The target is the aspartate carbamoyltransferase catalytic chain from Burkholderiaceae.

Target sequence: MTTTKRIVQTQQDFLLAAMATLGMTQTEFAKRLSVADKTLEKWLAPTGGADFTALPDVVWTFVREILAWSEKKG

Starting antibody Fv, with VH and VL each numbered sequentially: VH: EVQLVESGGGLVQPGRSLRLSCAASGFQFKYATLHWVRQVPGKGLEWVSGIKPYNRVIGYVKSVKGRFTISRDNAKNSLYLQMNSLRAEDTALYYCVKVMITFDGSQYLDSWGQGTLVTVSS VL: DIQMTQSPSTLSASVGDRVTITCRASQSIYDNLAWYQQKPGKAPKFLIYKASRLYRGTPSRFSGSGDGTEFSLTISSLQPDDFATYYCLEAYSEQFTFGQGTKVEIK

Here is the predicted structure of the unmutated complex.
Amino acid sequence: MTTTKRIVQTQQDFLLAAMATLGMTQTEFAKRLSVADKTLEKWLAPTGGADFTALPDVVWTFVREILAWSEKKG
Amino acid sequence: EVQLVESGGGLVQPGRSLRLSCAASGFQFKYATLHWVRQVPGKGLEWVSGIKPYNRVIGYVKSVKGRFTISRDNAKNSLYLQMNSLRAEDTALYYCVKVMITFDGSQYLDSWGQGTLVTVSS
Amino acid sequence: DIQMTQSPSTLSASVGDRVTITCRASQSIYDNLAWYQQKPGKAPKFLIYKASRLYRGTPSRFSGSGDGTEFSLTISSLQPDDFATYYCLEAYSEQFTFGQGTKVEIK
């Protein structure tokens, strides 16, 4: 059955939780995503702020795949 | 290795205060969401409160709202629970718990400390 | 508020038995359910998430099933290490709710 998640998290919450779960610093995570540190900073910036950039769908998917891979390692 | 070590429990009289601490190591504390969960000895588990990065409080169980305050100090990798106006029903083992996020954004309590016992008795 | 009800409260079983514990949610939580094992004097141990996914280190004799409001934890062949209390947890809300627990005792 396909489940519909009640999503209460922002892109910032998702990325922070991913870094915490993966045990990565912001710099390590940016490197894992193959983006500049500043790019990740913009994704972490407050929604509606001048420095905010929306997280691209392909990056959402990539982070989800990184988390799925980490869950299999154990 | 993830480690969560609670402290600050003890025997106190009703109406008094205690501050619980949780020292964390083995993960990027400043990015983590953390929770307090309590357990009356011999009984089940009850969520108490949670806090996200940047001091964003999730909430409190109704029985403690207005009396308990959750906080964190990223410089000390520490989570706190300030417990004021303690009551007998607050007697419990208090656990510090870390959140993991899954591939679909779901969150779970994956790592627990050993707990610190709070006894509120006349 | 979401309420989680476990059954039975206590279960007596022998090594080698197939054991099933159930958990019911007061509203649909989809697959947002976890199972924990707790032994006396120890913190709860994370076993299963998303109703059916084994957390790393969980023995393969453990399995979970269900979605919506009805969930179960099954131990296919009970081992001596499995005598413990089991809790379900709804992970649908950020204010997690636990079931009241099921104690699995040696018969």

All structures and effects on binding described here are computed predictions, not measurements.

VH M100R + VL N32M versus the starting design: predicted stronger. VH Arg100 rests against target Thr21, which methionine only grazed, and VL Met32 packs on target Arg6, whereas asparagine merely brushed Lys5. VL Asp1, Ile2 and Gln27 also engage target Thr4. A better grip on the target's N-terminal tail may contribute, though neither mutation can be credited alone. This mutant becomes the running best.

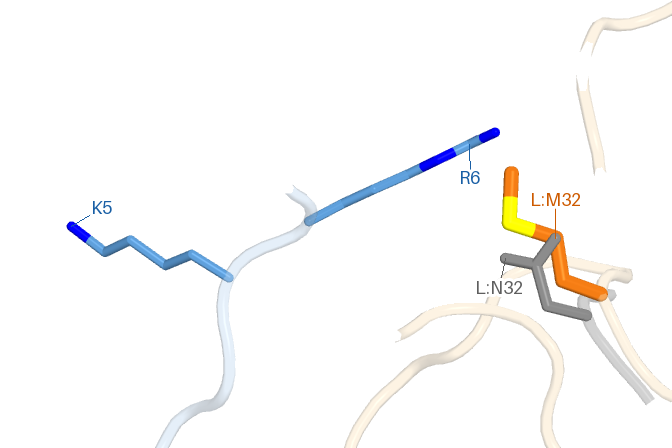
VL N32M beside target Lys5 and Arg6, with the old side chain gray, the new one orange and target residues blue. These views use one predicted model apiece and draw its polar contacts as dashes; the discussion ignores those that don't recur across predictions.

Of the running best and its VH F103Y mutant, neither is predicted to be the better binder. Both rings lie against target Leu67 and Ala68, and the backbone hydrogen bond to Glu71 survives, although packing on Glu71 lapses. The added hydroxyl finds no partner, so the shared ring presumably does the work. Phenylalanine stays.

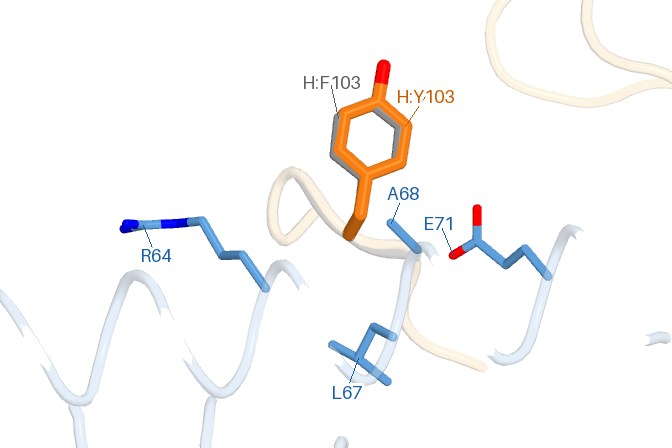
VH F103Y with target Arg64, Leu67, Ala68 and Glu71.

When VH Q28N + VH T102S + VL M32F is introduced, predicted binding holds steady. VH Asn28 trades packing on target Met24 for a hydrogen bond to its backbone, and VH Ser102 makes a similar trade at target Glu71. VL Phe32 meets target Arg6 as methionine did. These look like even exchanges, and none is kept.

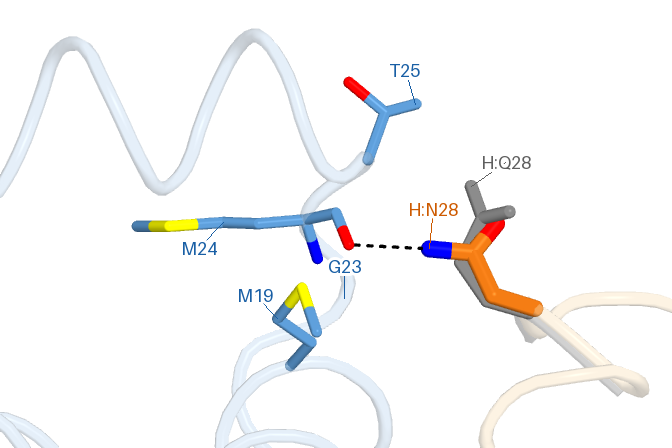
VH Q28N with target Met19, Gly23, Met24 and Thr25.

The VH Y31L + VH Y54F + VL Y92V mutant is expected to be a much weaker binder than the running best. VH Tyr31 covered target Leu16, Met19, Ala20 and Thr25 and hydrogen-bonded to the Gln26 backbone; leucine reaches only the first two. VH Phe54 still meets target Leu16, but VL Val92 gives up Lys5 and Arg6, and the VL hydrogen bonds to target Thr4 disappear. The smaller side chains probably cannot span what the tyrosines did.

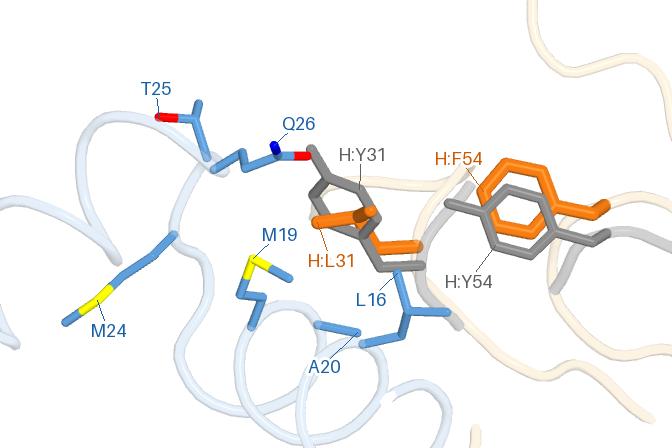
VH Y31L + VH Y54F with target Leu16, Met19, Ala20, Thr25 and Gln26.

Next, VH R100H + VL R56E against the running best: the mutant binds far more weakly in the prediction. VH His100 still touches target Thr21, and VL Glu56 stays against target Gly74 but loses the hydrogen bond to its backbone. Such modest changes hardly explain the drop. Charge may, since two arginines vanish and an acid arrives near target Glu71 and the chain's end.

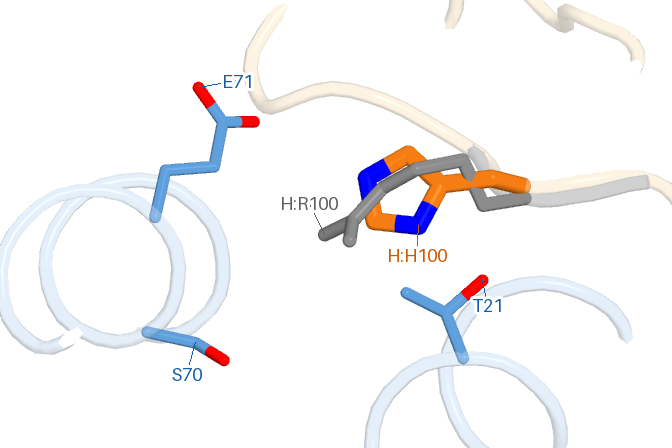
VH R100H with target Thr21, Ser70 and Glu71.

For VH I101K + VH F103H, the computed verdict is strongly detrimental. The mutant cannot be placed reliably on the target, so its contacts are unknown. In the running best, VH Ile101 and Phe103 together cover target Phe14, Ala17, Leu67 and Ala68. A charged lysine and a polar histidine likely suit this greasy patch poorly.

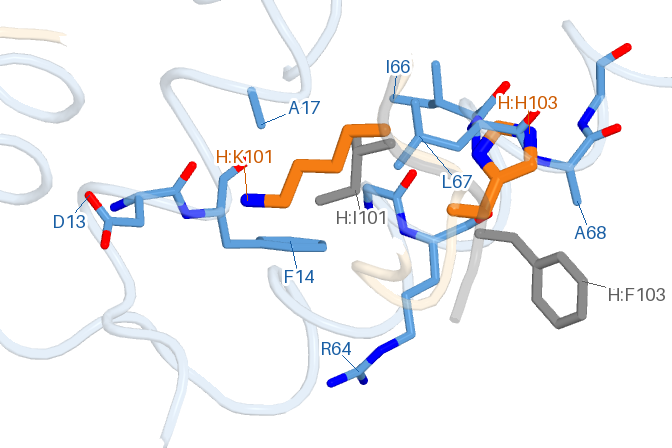
VH I101K + VH F103H laid onto the running best's pose, near target Phe14, Ala17, Leu67 and Ala68.

VL F96R versus the running best: predicted stronger. Phenylalanine had no lasting contact with the target, and arginine only skims target Ile7. However, VL Tyr92 gains a backbone-to-backbone hydrogen bond with Ile7, and VH Lys52 now packs on target Asp13. The benefit may be indirect, through how CDR-L3 sits against the tail. Arg96 is carried forward.

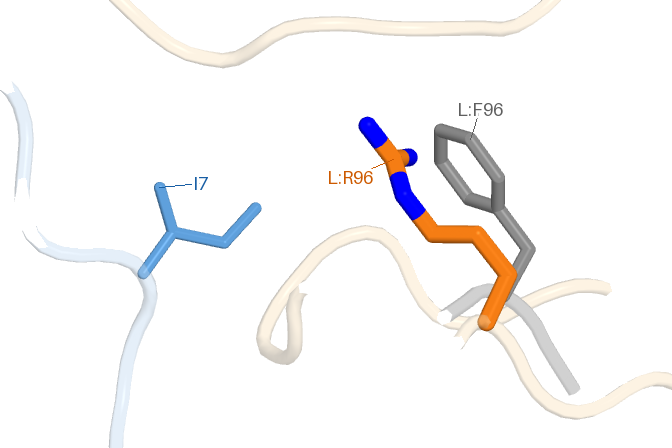
VL F96R beside target Ile7.

Between the running best and VH P53N + VH I101L + VL M32E, the better predicted binder is the running best. VH Asn53 keeps target Leu16, VH Leu101 adds target Ala18, and VL Glu32 forms a salt bridge with target Arg6. Against that, packing on target Asp13 and Glu71 thins. An exposed salt bridge often earns little, and losing the rigid proline could loosen CDR-H2, but the cause is not isolated.

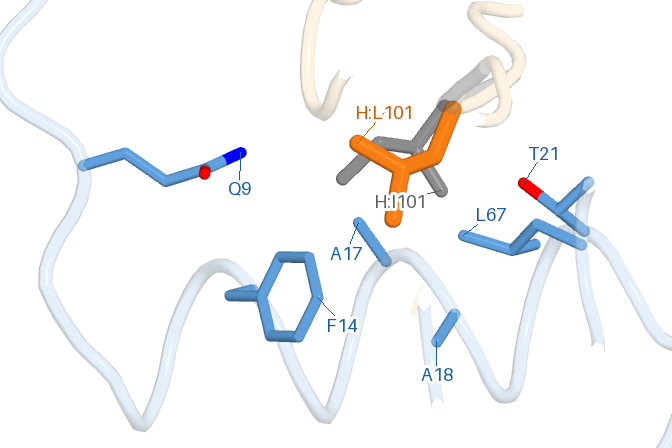
VH I101L with target Phe14, Ala17, Ala18, Thr21 and Leu67.

When VH I101L alone enters the running best, modelled binding is essentially unchanged. Leucine keeps target Phe14, Ala17, Leu67 and the backbone hydrogen bond to Thr21. It adds Ala18, while VH Thr102 and VL Tyr49 stop packing on target Glu71. Either aliphatic shape seems to fit, which points to VH P53N or VL M32E for the previous loss. Isoleucine stays.

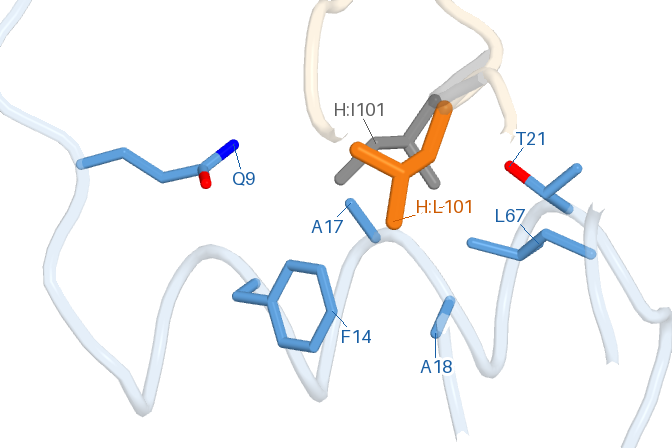
VH I101L among target Gln9, Phe14, Ala17, Ala18, Thr21 and Leu67.

The VH F103Y + VH Q107L + VH L109F mutant is predicted to be a stronger binder than the running best. VH Tyr103 reproduces phenylalanine's contacts. VH Leu107 settles on target Ile7, a hydrophobic pairing that replaces glutamine's glancing touches on Gln9, Asp13 and Ala17, while VH Gly105 loses its hydrogen bond to target Gln9. VH residue 109 makes no sustained target contact in either form. F103Y was neutral earlier, so the other two are likelier contributors. All three are carried forward.

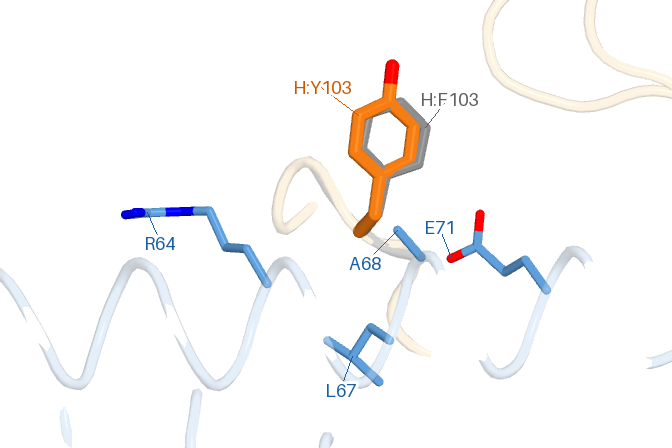
VH F103Y against target Arg64, Leu67, Ala68 and Glu71.

Now VH Y31L + VL R56Q + VL S93G against the running best: the mutant is expected to bind more weakly. VH Leu31 holds only target Met19 and Ala20 and cannot make tyrosine's hydrogen bond. VL Gln56 preserves packing on target Gly74. VL Gly93 loses serine's faint contacts with the tail, and VL Asp1, Ile2 and Gln27 release target Thr4. Both the missing ring and a more flexible CDR-L3 could matter.

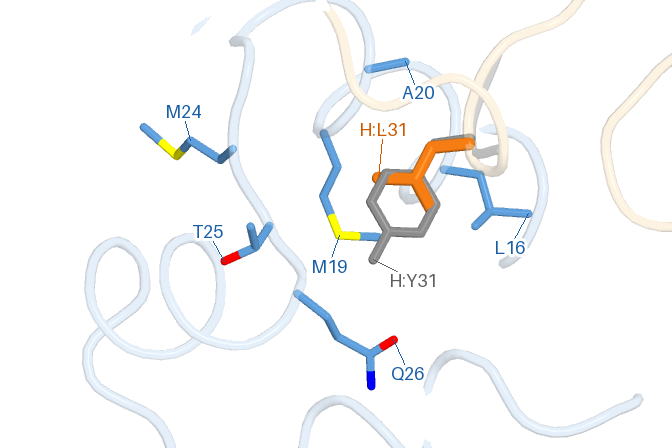
VH Y31L with target Leu16, Met19, Ala20, Thr25 and Gln26.

The computed verdict on VH Y103R + VH L107T + VL Y92T is detrimental. VH Arg103 gains target Arg64 and a salt bridge with Glu65, but leaves Leu67. VH Thr107 loses target Ile7, and VL Thr92 retains only a trace of contact with target Lys5. The pose shifts, and the hold on target Thr4 goes. The new ion pair apparently cannot repay the lost packing.

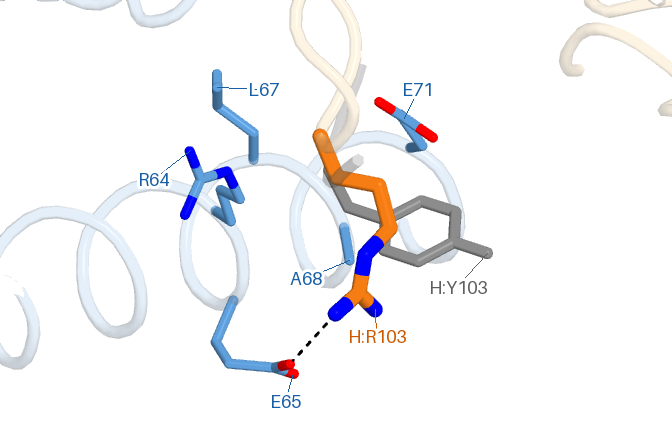
VH Y103R with target Arg64, Glu65, Leu67, Ala68 and Glu71.

VH I101L + VL Q95H versus the running best: predicted equivalent. Leucine matches isoleucine's contacts, and VL residue 95 has no persistent target partner before or after, so there is presumably little to gain. Elsewhere, VH Gln28 picks up target Gly23 as VH Thr102 loses target Glu71. Neither mutation is kept.

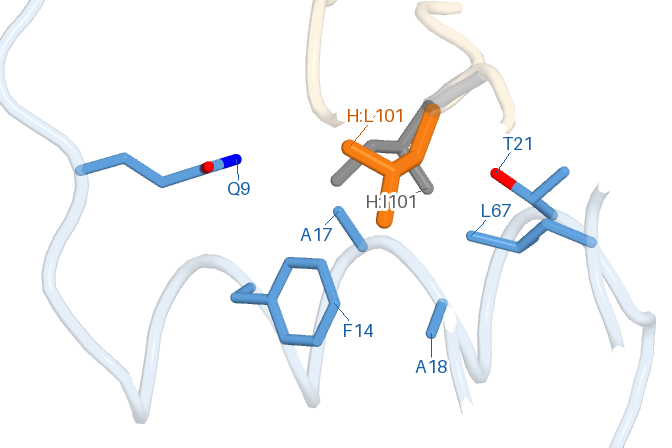
VH I101L with target Phe14, Ala17, Ala18, Thr21 and Leu67.

Of the running best and VH Y31F + VH G105Y + VL Y92R, the prediction favors the running best. VH Phe31 keeps the packing but lacks the hydroxyl that bonded to target Gln26. VH Tyr105 reaches target Arg6, Phe14, Trp60 and Arg64, far beyond glycine's range, and VH Arg100 pairs with target Glu71. Yet VL Arg92 loses target Lys5 and Arg6, perhaps through like-charge repulsion, along with the Ile7 hydrogen bond, and Thr4 is released. New contacts do not necessarily outweigh those they cost.

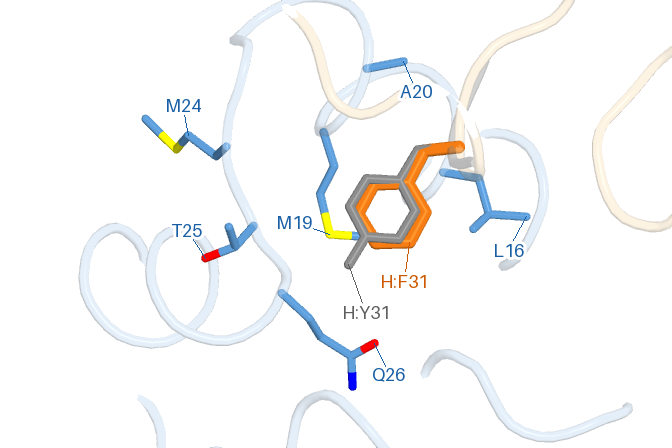
VH Y31F with target Leu16, Met19, Ala20, Thr25 and Gln26.

When VH Y31K + VH G105P + VL Y49R is introduced, predicted binding declines sharply. No trustworthy pose emerges. The mutations remove the VH Tyr31 ring from the patch around target Leu16, take away the VL Tyr49 that packed on and hydrogen-bonded to target Glu71, and constrain CDR-H3 with a proline. Any of these could be responsible.

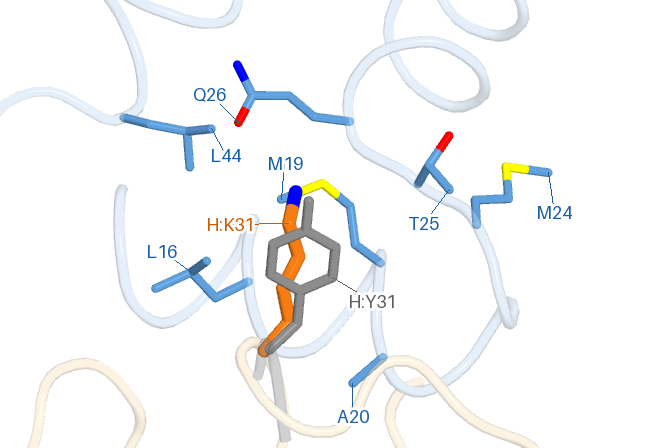
VH Y31K laid onto the running best's pose, near target Leu16, Met19, Ala20, Thr25 and Gln26.

The VH L107T mutant is modelled as neither stronger nor weaker than the running best. Threonine only brushes target Ile7 and Gln9, but VH Gly105 regains its hydrogen bond to Gln9 and VL Arg56 bonds to the target Gly74 backbone, possibly compensating. Leucine's packing thus seems dispensable, and the earlier loss involving L107T more likely came from its companions. Leucine stays.

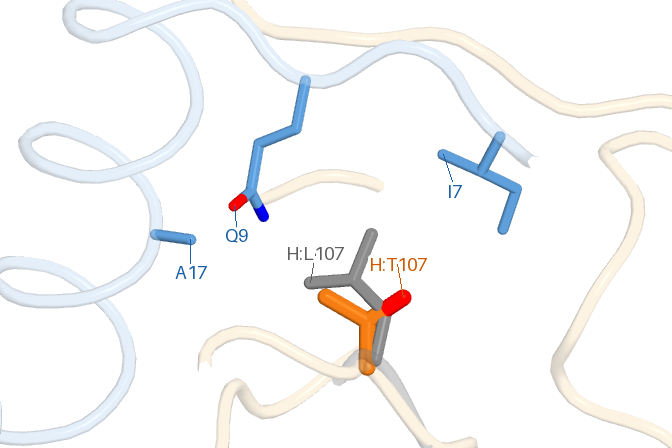
VH L107T with target Ile7, Gln9 and Ala17.

So, VH I101L + VH Y103F against the running best: they are predicted to bind about the same. Both residues keep their target partners and backbone hydrogen bonds, though VH Thr102 and VL Tyr49 lose packing on target Glu71. Hydrophobic character appears to matter more here than branching or a hydroxyl. The running best is unchanged.

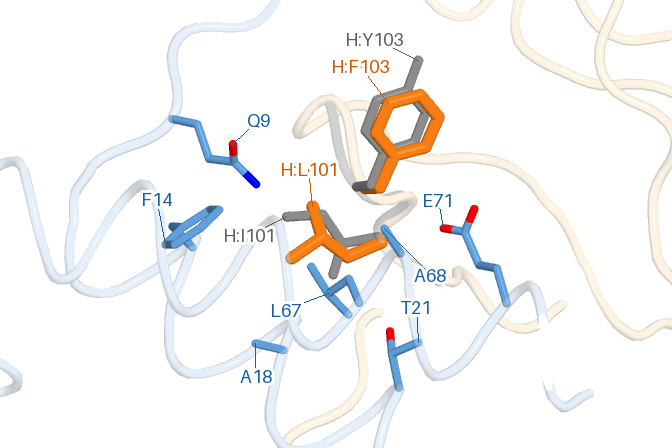
VH I101L + VH Y103F with target Phe14, Ala18, Thr21, Leu67, Ala68 and Glu71.

The best design overall carries VH M100R + VH F103Y + VH Q107L + VH L109F + VL N32M + VL F96R. It has a confidently modelled interface and is predicted to bind far better than the starting design.

Final sequence: VH: EVQLVESGGGLVQPGRSLRLSCAASGFQFKYATLHWVRQVPGKGLEWVSGIKPYNRVIGYVKSVKGRFTISRDNAKNSLYLQMNSLRAEDTALYYCVKVRITYDGSLYFDSWGQGTLVTVSS VL: DIQMTQSPSTLSASVGDRVTITCRASQSIYDMLAWYQQKPGKAPKFLIYKASRLYRGTPSRFSGSGDGTEFSLTISSLQPDDFATYYCLEAYSEQRTFGQGTKVEIK

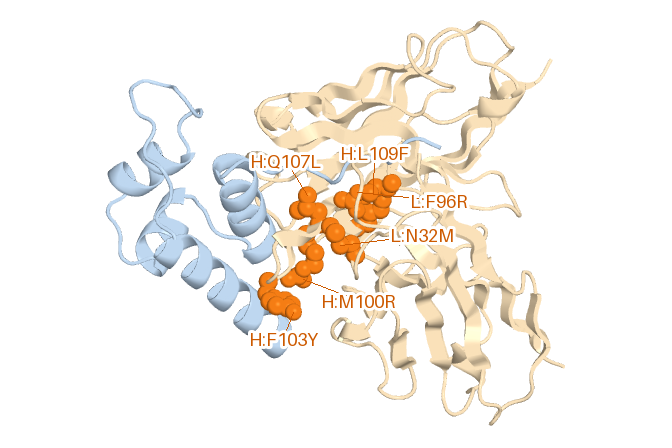
The final complex, with the target pale blue, the binder pale orange and side chains that differ from the start as orange spheres.

For this target, the predictions favor a hydrophobic CDR-H3 tip: isoleucine or leucine at VH 101 over target Phe14, Ala17, Ala18 and Leu67, and phenylalanine or tyrosine at VH 103 over Leu67 and Ala68. They favor tyrosine at VH 31, covering the Leu16 patch and bonding to Gln26, and at VL 92, lying along target Lys5 to Ile7 while nearby VL residues hold Thr4. Every mutant replacing either tyrosine fares worse, though always with other mutations present.

Around these anchors, the favored design places VH Lys52 and Arg56 at target Asp13, VH Arg100 at Thr21, VL Tyr49 at Glu71 and VL Arg56 at Gly74. Arginine at VL 96 is the only predicted gain traced to a single mutation, while VH 28, 102 and 107 tolerate the smaller polar residues tried. The predictions argue against charged residues on the hydrophobic patches, against stripping positive charge from near the target's C-terminus, and against changes at VL 92 or 93 that loosen the N-terminal tail.